Designing a nanobody against ribonuclease VapC

The nanobody covers a mostly helical surface of the bacterial ribonuclease VapC, where leucines, alanines and an isoleucine lie among arginines and glutamates.

Target sequence: MAAVVLDASAALAWLSADAQTPASRELALEVARHGAVVPEIWHAEVTQILLLAERRGRTTKGRVAEIVALLDELPIETEAGVPQRMRHEVLDLARDRGLSTCDALYLDLAQRRGLPLATLDPALGRAARAVGVPVALGG

Starting nanobody: EVQLVESGGGLVQPGGSLTLSCAASGSISNFKVMAWYRQAPGKKRELVAGILGRSITLYMDSVKGRFTISRDNAKNSVYLQMNSLRAEDTAVYYCAAIERLKDSSADYWGQGTLVTVSS

Predicted starting complex, target first:
Amino acid sequence: MAAVVLDASAALAWLSADAQTPASRELALEVARHGAVVPEIWHAEVTQILLLAERRGRTTKGRVAEIVALLDELPIETEAGVPQRMRHEVLDLARDRGLSTCDALYLDLAQRRGLPLATLDPALGRAARAVGVPVALGG
Amino acid sequence: EVQLVESGGGLVQPGGSLTLSCAASGSISNFKVMAWYRQAPGKKRELVAGILGRSITLYMDSVKGRFTISRDNAKNSVYLQMNSLRAEDTAVYYCAAIERLKDSSADYWGQGTLVTVSS
């Protein structure tokens, strides 16, 4: 059973050696033990961030391949999208909480699963707390 | 059930080096995390270093740059290379593993090996 909803910023907090903190290391262990759930967009967000880091010379193609191999092995569940929900409940949540629709997707998932949300995005963290979703990694 | 057995602990002078080994009684390929923890007298057990999958490493801040974790799946072993040892590194060091089972996880712990850094 998944322990958290995991956004891209939170995952990168332990996947990049430069970004690690005691909290992100604990999150990495929690995800390895109990898993995480992510929306489909998470994969695009994580890979885009890794690709941009590579293009900027902050990492290498080989290191990105190692990170991708780890992600393939971790117990990360992908929740399939529901397009009608995206256009209705998620859009409404984004409007009500002042979020992008992509950020609102994570919050909607956390609410529906009854799970904490791991994020470093301050706006998403504030919105999560405002609706009673615990924040696993500070935002 | 996999058993983890640590070795390589001992007495070493400050500035010295030591390699800890952790031998598993079976395949470690299913372990998503292999880690070294330590516990000094009067302190809580703390994560020293971890390796997620093949190569993503975690290090506590006080050991970063001095310690290196590695795993060798062919030998079913995990290593901790400790360089530039300091008195505060004195502790019992434990090997740990997290195995992800279908709907759960299992944690395995070794019995520990003592490292003493002293003049």

Every structure and change in binding here is computed rather than measured. Numbering runs sequentially along each chain, not by an antibody scheme. Each design mutates the parent, the best binder so far.

Compare the parent with a design carrying I to V at position 98 and D to A at position 103: which binds more tightly?

Result: The parent, by a wide predicted margin. In CDR3, I98 rests against target R33, while D103 grazes target M1. The mutant cannot be placed reliably, and neither mutation can be blamed alone.

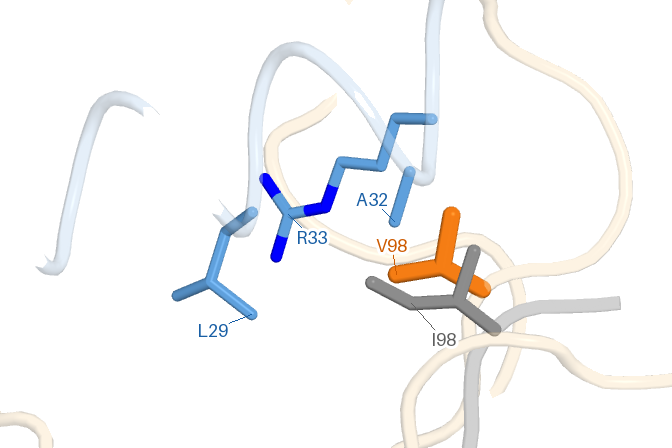
I to V at position 98 near target L29, A32 and R33, with the old side chain gray, the new one orange and target residues blue. Only one of the repeated predictions is pictured each time, with dashes for its possible hydrogen bonds; the description keeps to bonds found in a majority of the models.

Does I to Q at position 98 compromise binding?

Result: Yes, predicted binding suffers badly. No convincing complex emerges, suggesting that a polar amide cannot replace isoleucine against the hydrocarbon stem of target R33.

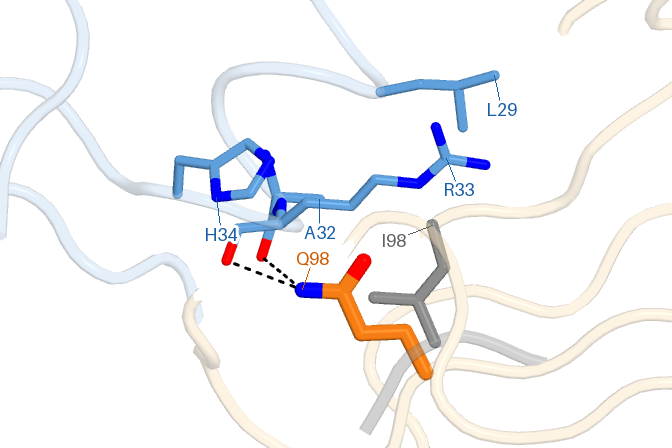
I to Q at position 98, with target L29, A32, R33 and H34.

Would S to G at position 104 be worth keeping?

Result: Not especially; predicted binding barely changes, and the parent stays. This CDR3 serine has no stable contact to lose, and glycine only brushes target R33.

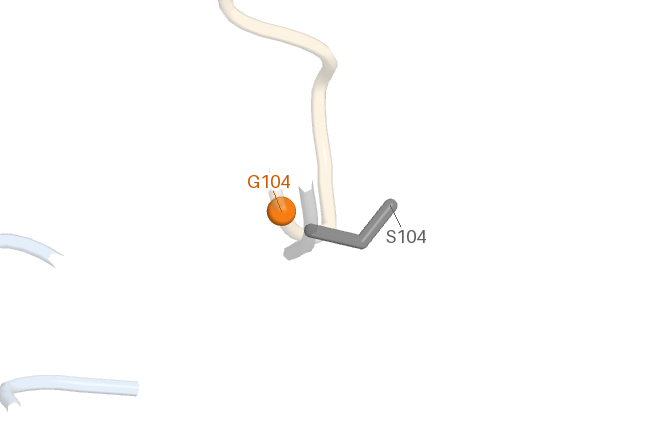
S to G at position 104, with no target residue close enough to draw.

If the binder carried S to G at position 105, would binding get stronger?

Result: No, it is predicted to weaken. S105 lies against target R33 and hydrogen-bonds to its backbone. Glycine hardly reaches that arginine, which probably explains the loss.

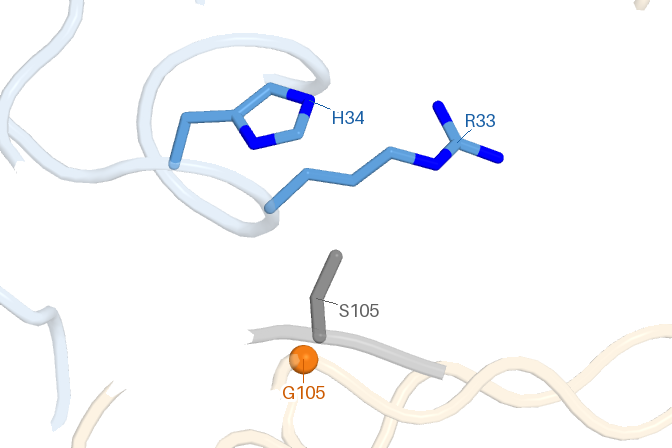
S to G at position 105, with target R33 and H34.

Do I to W at position 56 and I to D at position 98 help or hurt?

Result: They hurt predicted binding. In CDR2, tryptophan keeps isoleucine's contacts with target I67 and L70 and adds L15, R63 and E66, while binder D98 still meets target R33. But neighbouring contacts shift, and binder S55 loses its hydrogen bond to target E66. Touching more need not mean fitting better.

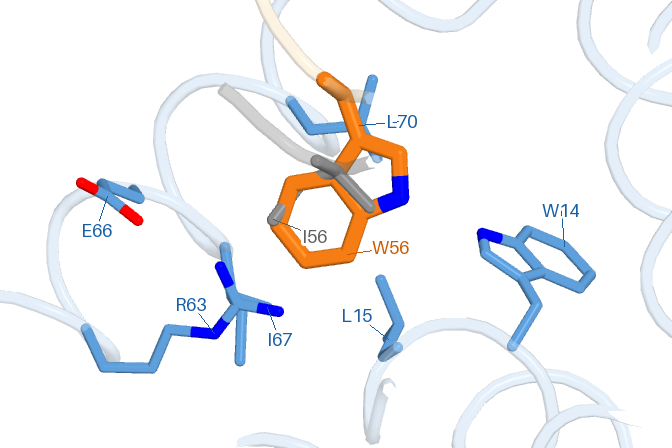
I to W at position 56, with target L15, R63, E66, I67 and L70.

Which binds more tightly, the parent or a design with F to I at position 31 and S to G at position 104?

Result: The new design is predicted to, and it becomes the parent. Neither residue at CDR1 position 31 holds a steady contact, and G104 only skims target R33. Since the glycine alone is neutral, I31 probably matters, though the contacts do not explain how.

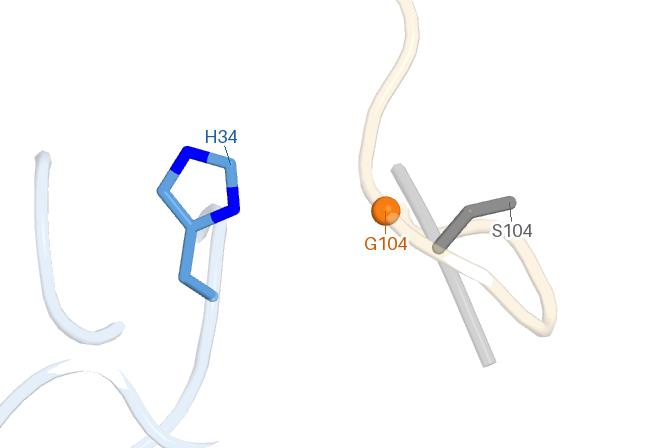
S to G at position 104, with target H34.

Tell me whether T to N at position 57 with I to L at position 98 compromises binding.

Result: Yes, modelled binding weakens. N57 preserves the backbone hydrogen bond to target Q20, and L98 touches target A32 as well as R33. These contacts leave the decline unexplained.

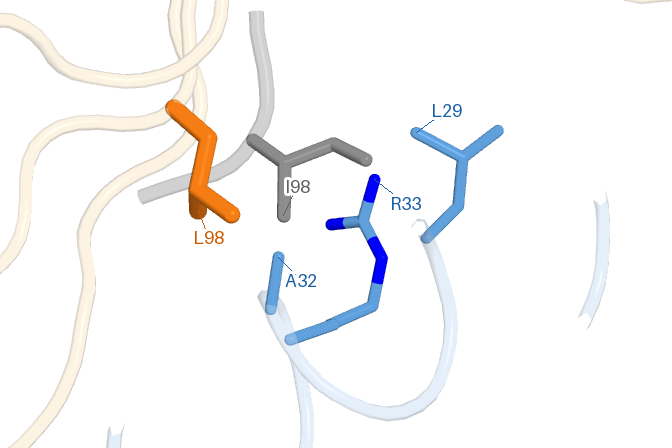
I to L at position 98, with target L29, A32 and R33.

Would L to S at position 58 with S to G at position 105 be worth adopting?

Result: No, predicted binding falls steeply, with no dependable bound arrangement. In the parent, L58 covers target R25 and A28, and S105 meets target R33. Shortening both plausibly removes support from CDR2 and CDR3 together.

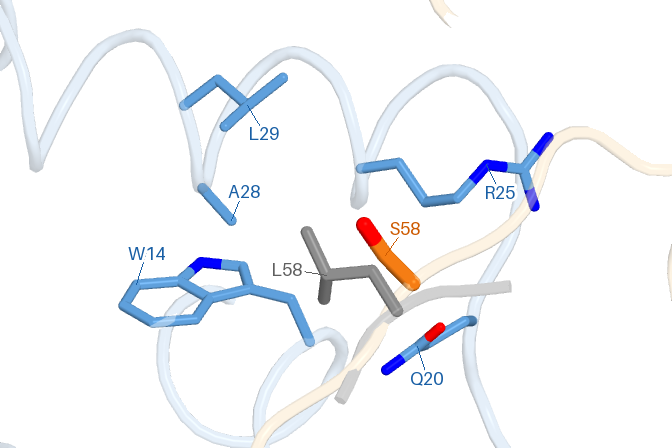
L to S at position 58, with target R25, A28 and L29.

With Y to E at position 59 and G to L at position 104, would binding get stronger?

Result: No, it is expected to be far weaker. The parent's Y59 makes a backbone hydrogen bond to target R25, and G104 scarcely meets target R33. The mutant's placement is too uncertain to reveal the cause.

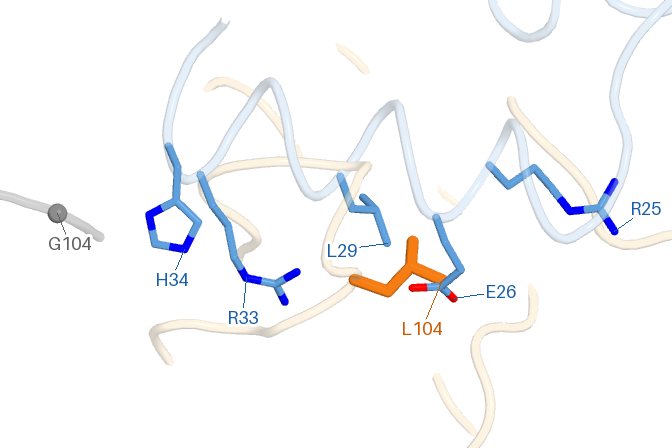
G to L at position 104, overlaid on the parent's pose, with target R25, E26, L29, R33 and H34.

Do I to E at position 98 and S to E at position 105 help or hurt?

Result: They hurt greatly in the prediction, leaving no trustworthy complex. Both original residues lean on target R33. Glutamates might seem natural partners for arginine, but charge apparently cannot replace that packing.

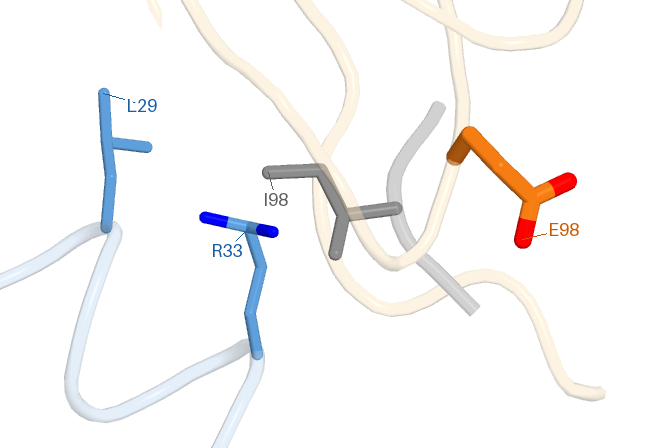
I to E at position 98, with target L29 and R33.

Compare I to M at position 56 with the parent: which holds the target more tightly?

Result: The parent is predicted to. Methionine keeps target L70 and reaches L15 and R63 but leaves I67, and binder S55 loses its backbone hydrogen bond to target R63. Compact, branched isoleucine may seat this loop better.

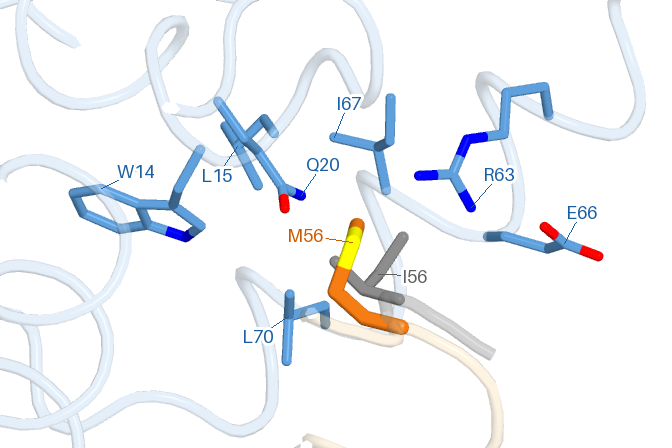
I to M at position 56, with target L15, R63, I67 and L70.

Does K to L at position 32 compromise binding?

Result: It doesn't; predicted binding strengthens greatly, and this design becomes the parent. The CDR1 lysine forms a salt bridge with target E73, whereas leucine settles against target A32. Binder S105 regains a backbone hydrogen bond to target R33, and binder D107 now packs there too. Burying a nonpolar group may be worth more here than an ion pair competing with water.

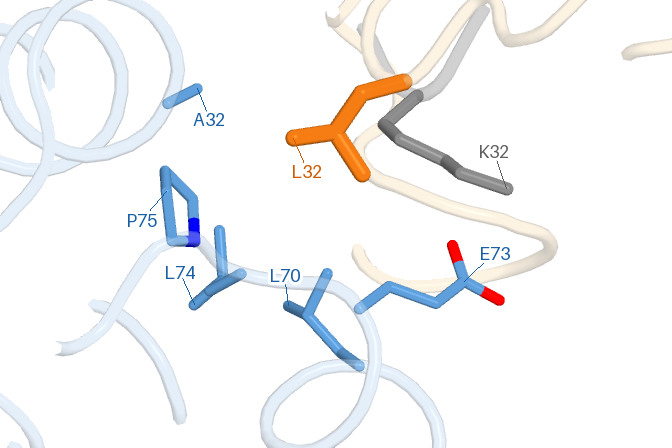
K to L at position 32, with target A32, L70, E73, L74 and P75.

Would Y to W at position 59 with D to Y at position 107 be worth keeping?

Result: No, computed binding declines sharply. W59 keeps the backbone hydrogen bond to target R25 and adds one to Q20. Binder Y107 still touches target R33 but cannot form aspartate's salt bridge, a plausible cost that this pair does not isolate.

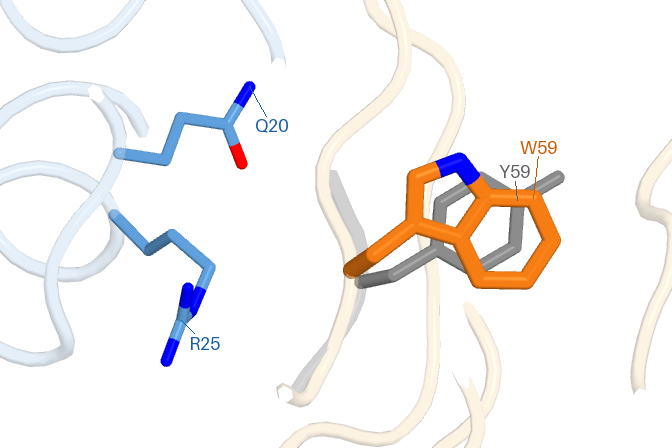
Y to W at position 59, with target Q20 and R25.

If the binder carried G to E at position 53 and I to F at position 98, would binding strengthen?

Result: No, it is predicted to weaken greatly. Where glycine just grazes target L70 and E73, glutamate presses against both, bringing like charges together. Binder F98 keeps target R33 but trades A32 for L29. Repulsion and bulk may both contribute.

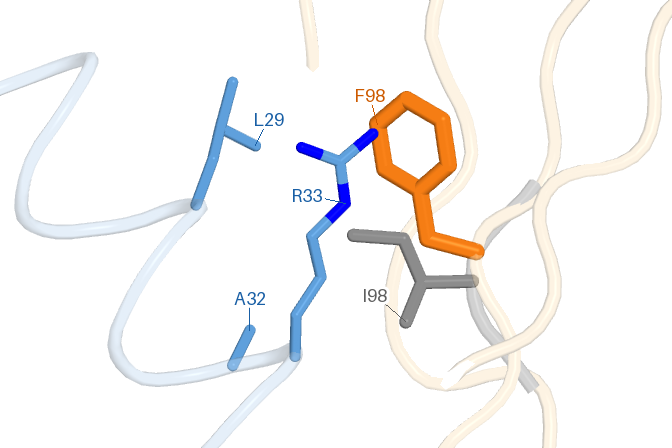
I to F at position 98, with target L29, A32 and R33.

Do S to K at position 29 and L to S at position 58 help or hurt?

Result: They hurt predicted binding severely. Binder position 29 makes no lasting contact either way. S58 keeps target R25 but loses target L29, and the salt bridge from binder D61 to R25 disappears, making position 58 the likelier, though unproven, cause.

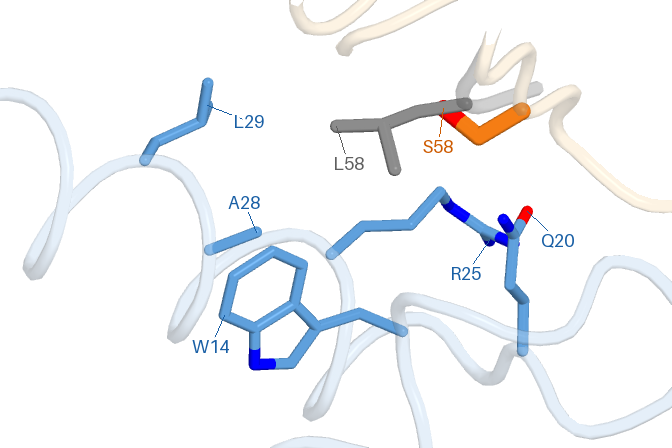
L to S at position 58, with target Q20, R25, A28 and L29.

Which binds more tightly, the parent or a design with I to D at position 98 alone?

Result: The parent, by a large computed margin. Aspartate gains a salt bridge with target R33 but loses target A32, and binder S105 lets go of R33. Nonpolar fit seems to outweigh charge pairing here.

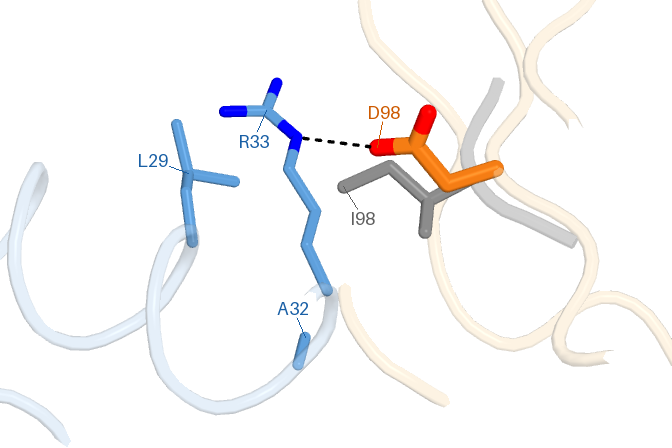
I to D at position 98, with target L29, A32 and R33.

Tell me whether L to Q at position 58 compromises binding.

Result: Yes, predicted binding drops. Glutamine keeps target R25 but exchanges L29 for Q20, and binder L47 loses contact with R25. As with serine, a polar group seems a poor cover for the target's leucine.

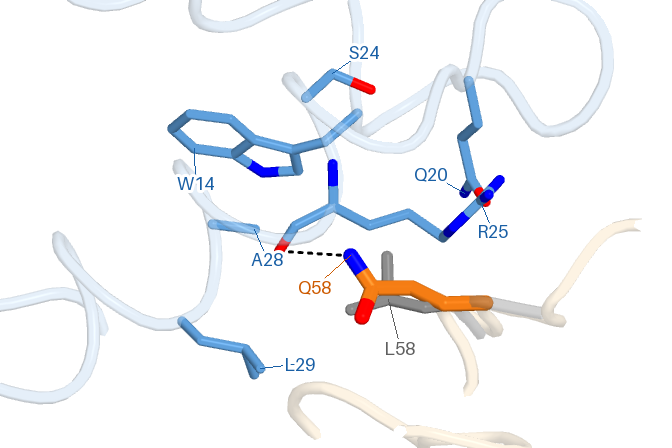
L to Q at position 58, with target Q20, R25, A28 and L29.

The best design overall carries F to I at position 31, K to L at position 32 and S to G at position 104. It is predicted to bind far better than the start, through a confidently modelled interface.

Final sequence: EVQLVESGGGLVQPGGSLTLSCAASGSISNILVMAWYRQAPGKKRELVAGILGRSITLYMDSVKGRFTISRDNAKNSVYLQMNSLRAEDTAVYYCAAIERLKDGSADYWGQGTLVTVSS

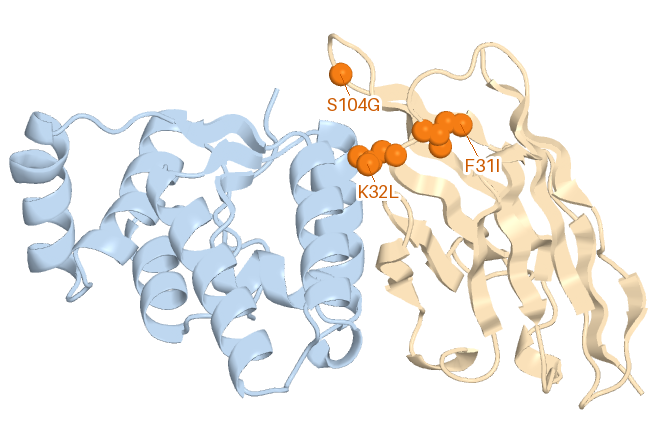
The final complex, with the target pale blue, the binder pale orange and the mutated side chains as orange spheres.

So what does VapC want from a binder? The predictions favor aliphatic side chains of the appropriate shape: leucine at 32 against target A32, isoleucine at 56 against target I67 and L70, leucine at 58 across target R25 and L29, and isoleucine at 98 against target A32 and R33. Isoleucine at 31, alongside glycine at 104, is also favored, for no evident contact reason.

Around this core, the favored design holds target R33 with binder R100, S105 and D107, pairs binder D61 with target R25, and makes backbone hydrogen bonds from positions 57 and 59 to target Q20 and R25. The predictions argue against polar replacements at 58 or 98, longer side chains at 56 and glycine at 105. Less certainly, because these mutations come in pairs, they discourage reshaping the nonpolar residue at 98, removing the charge at 107 and placing an acid beside target E73.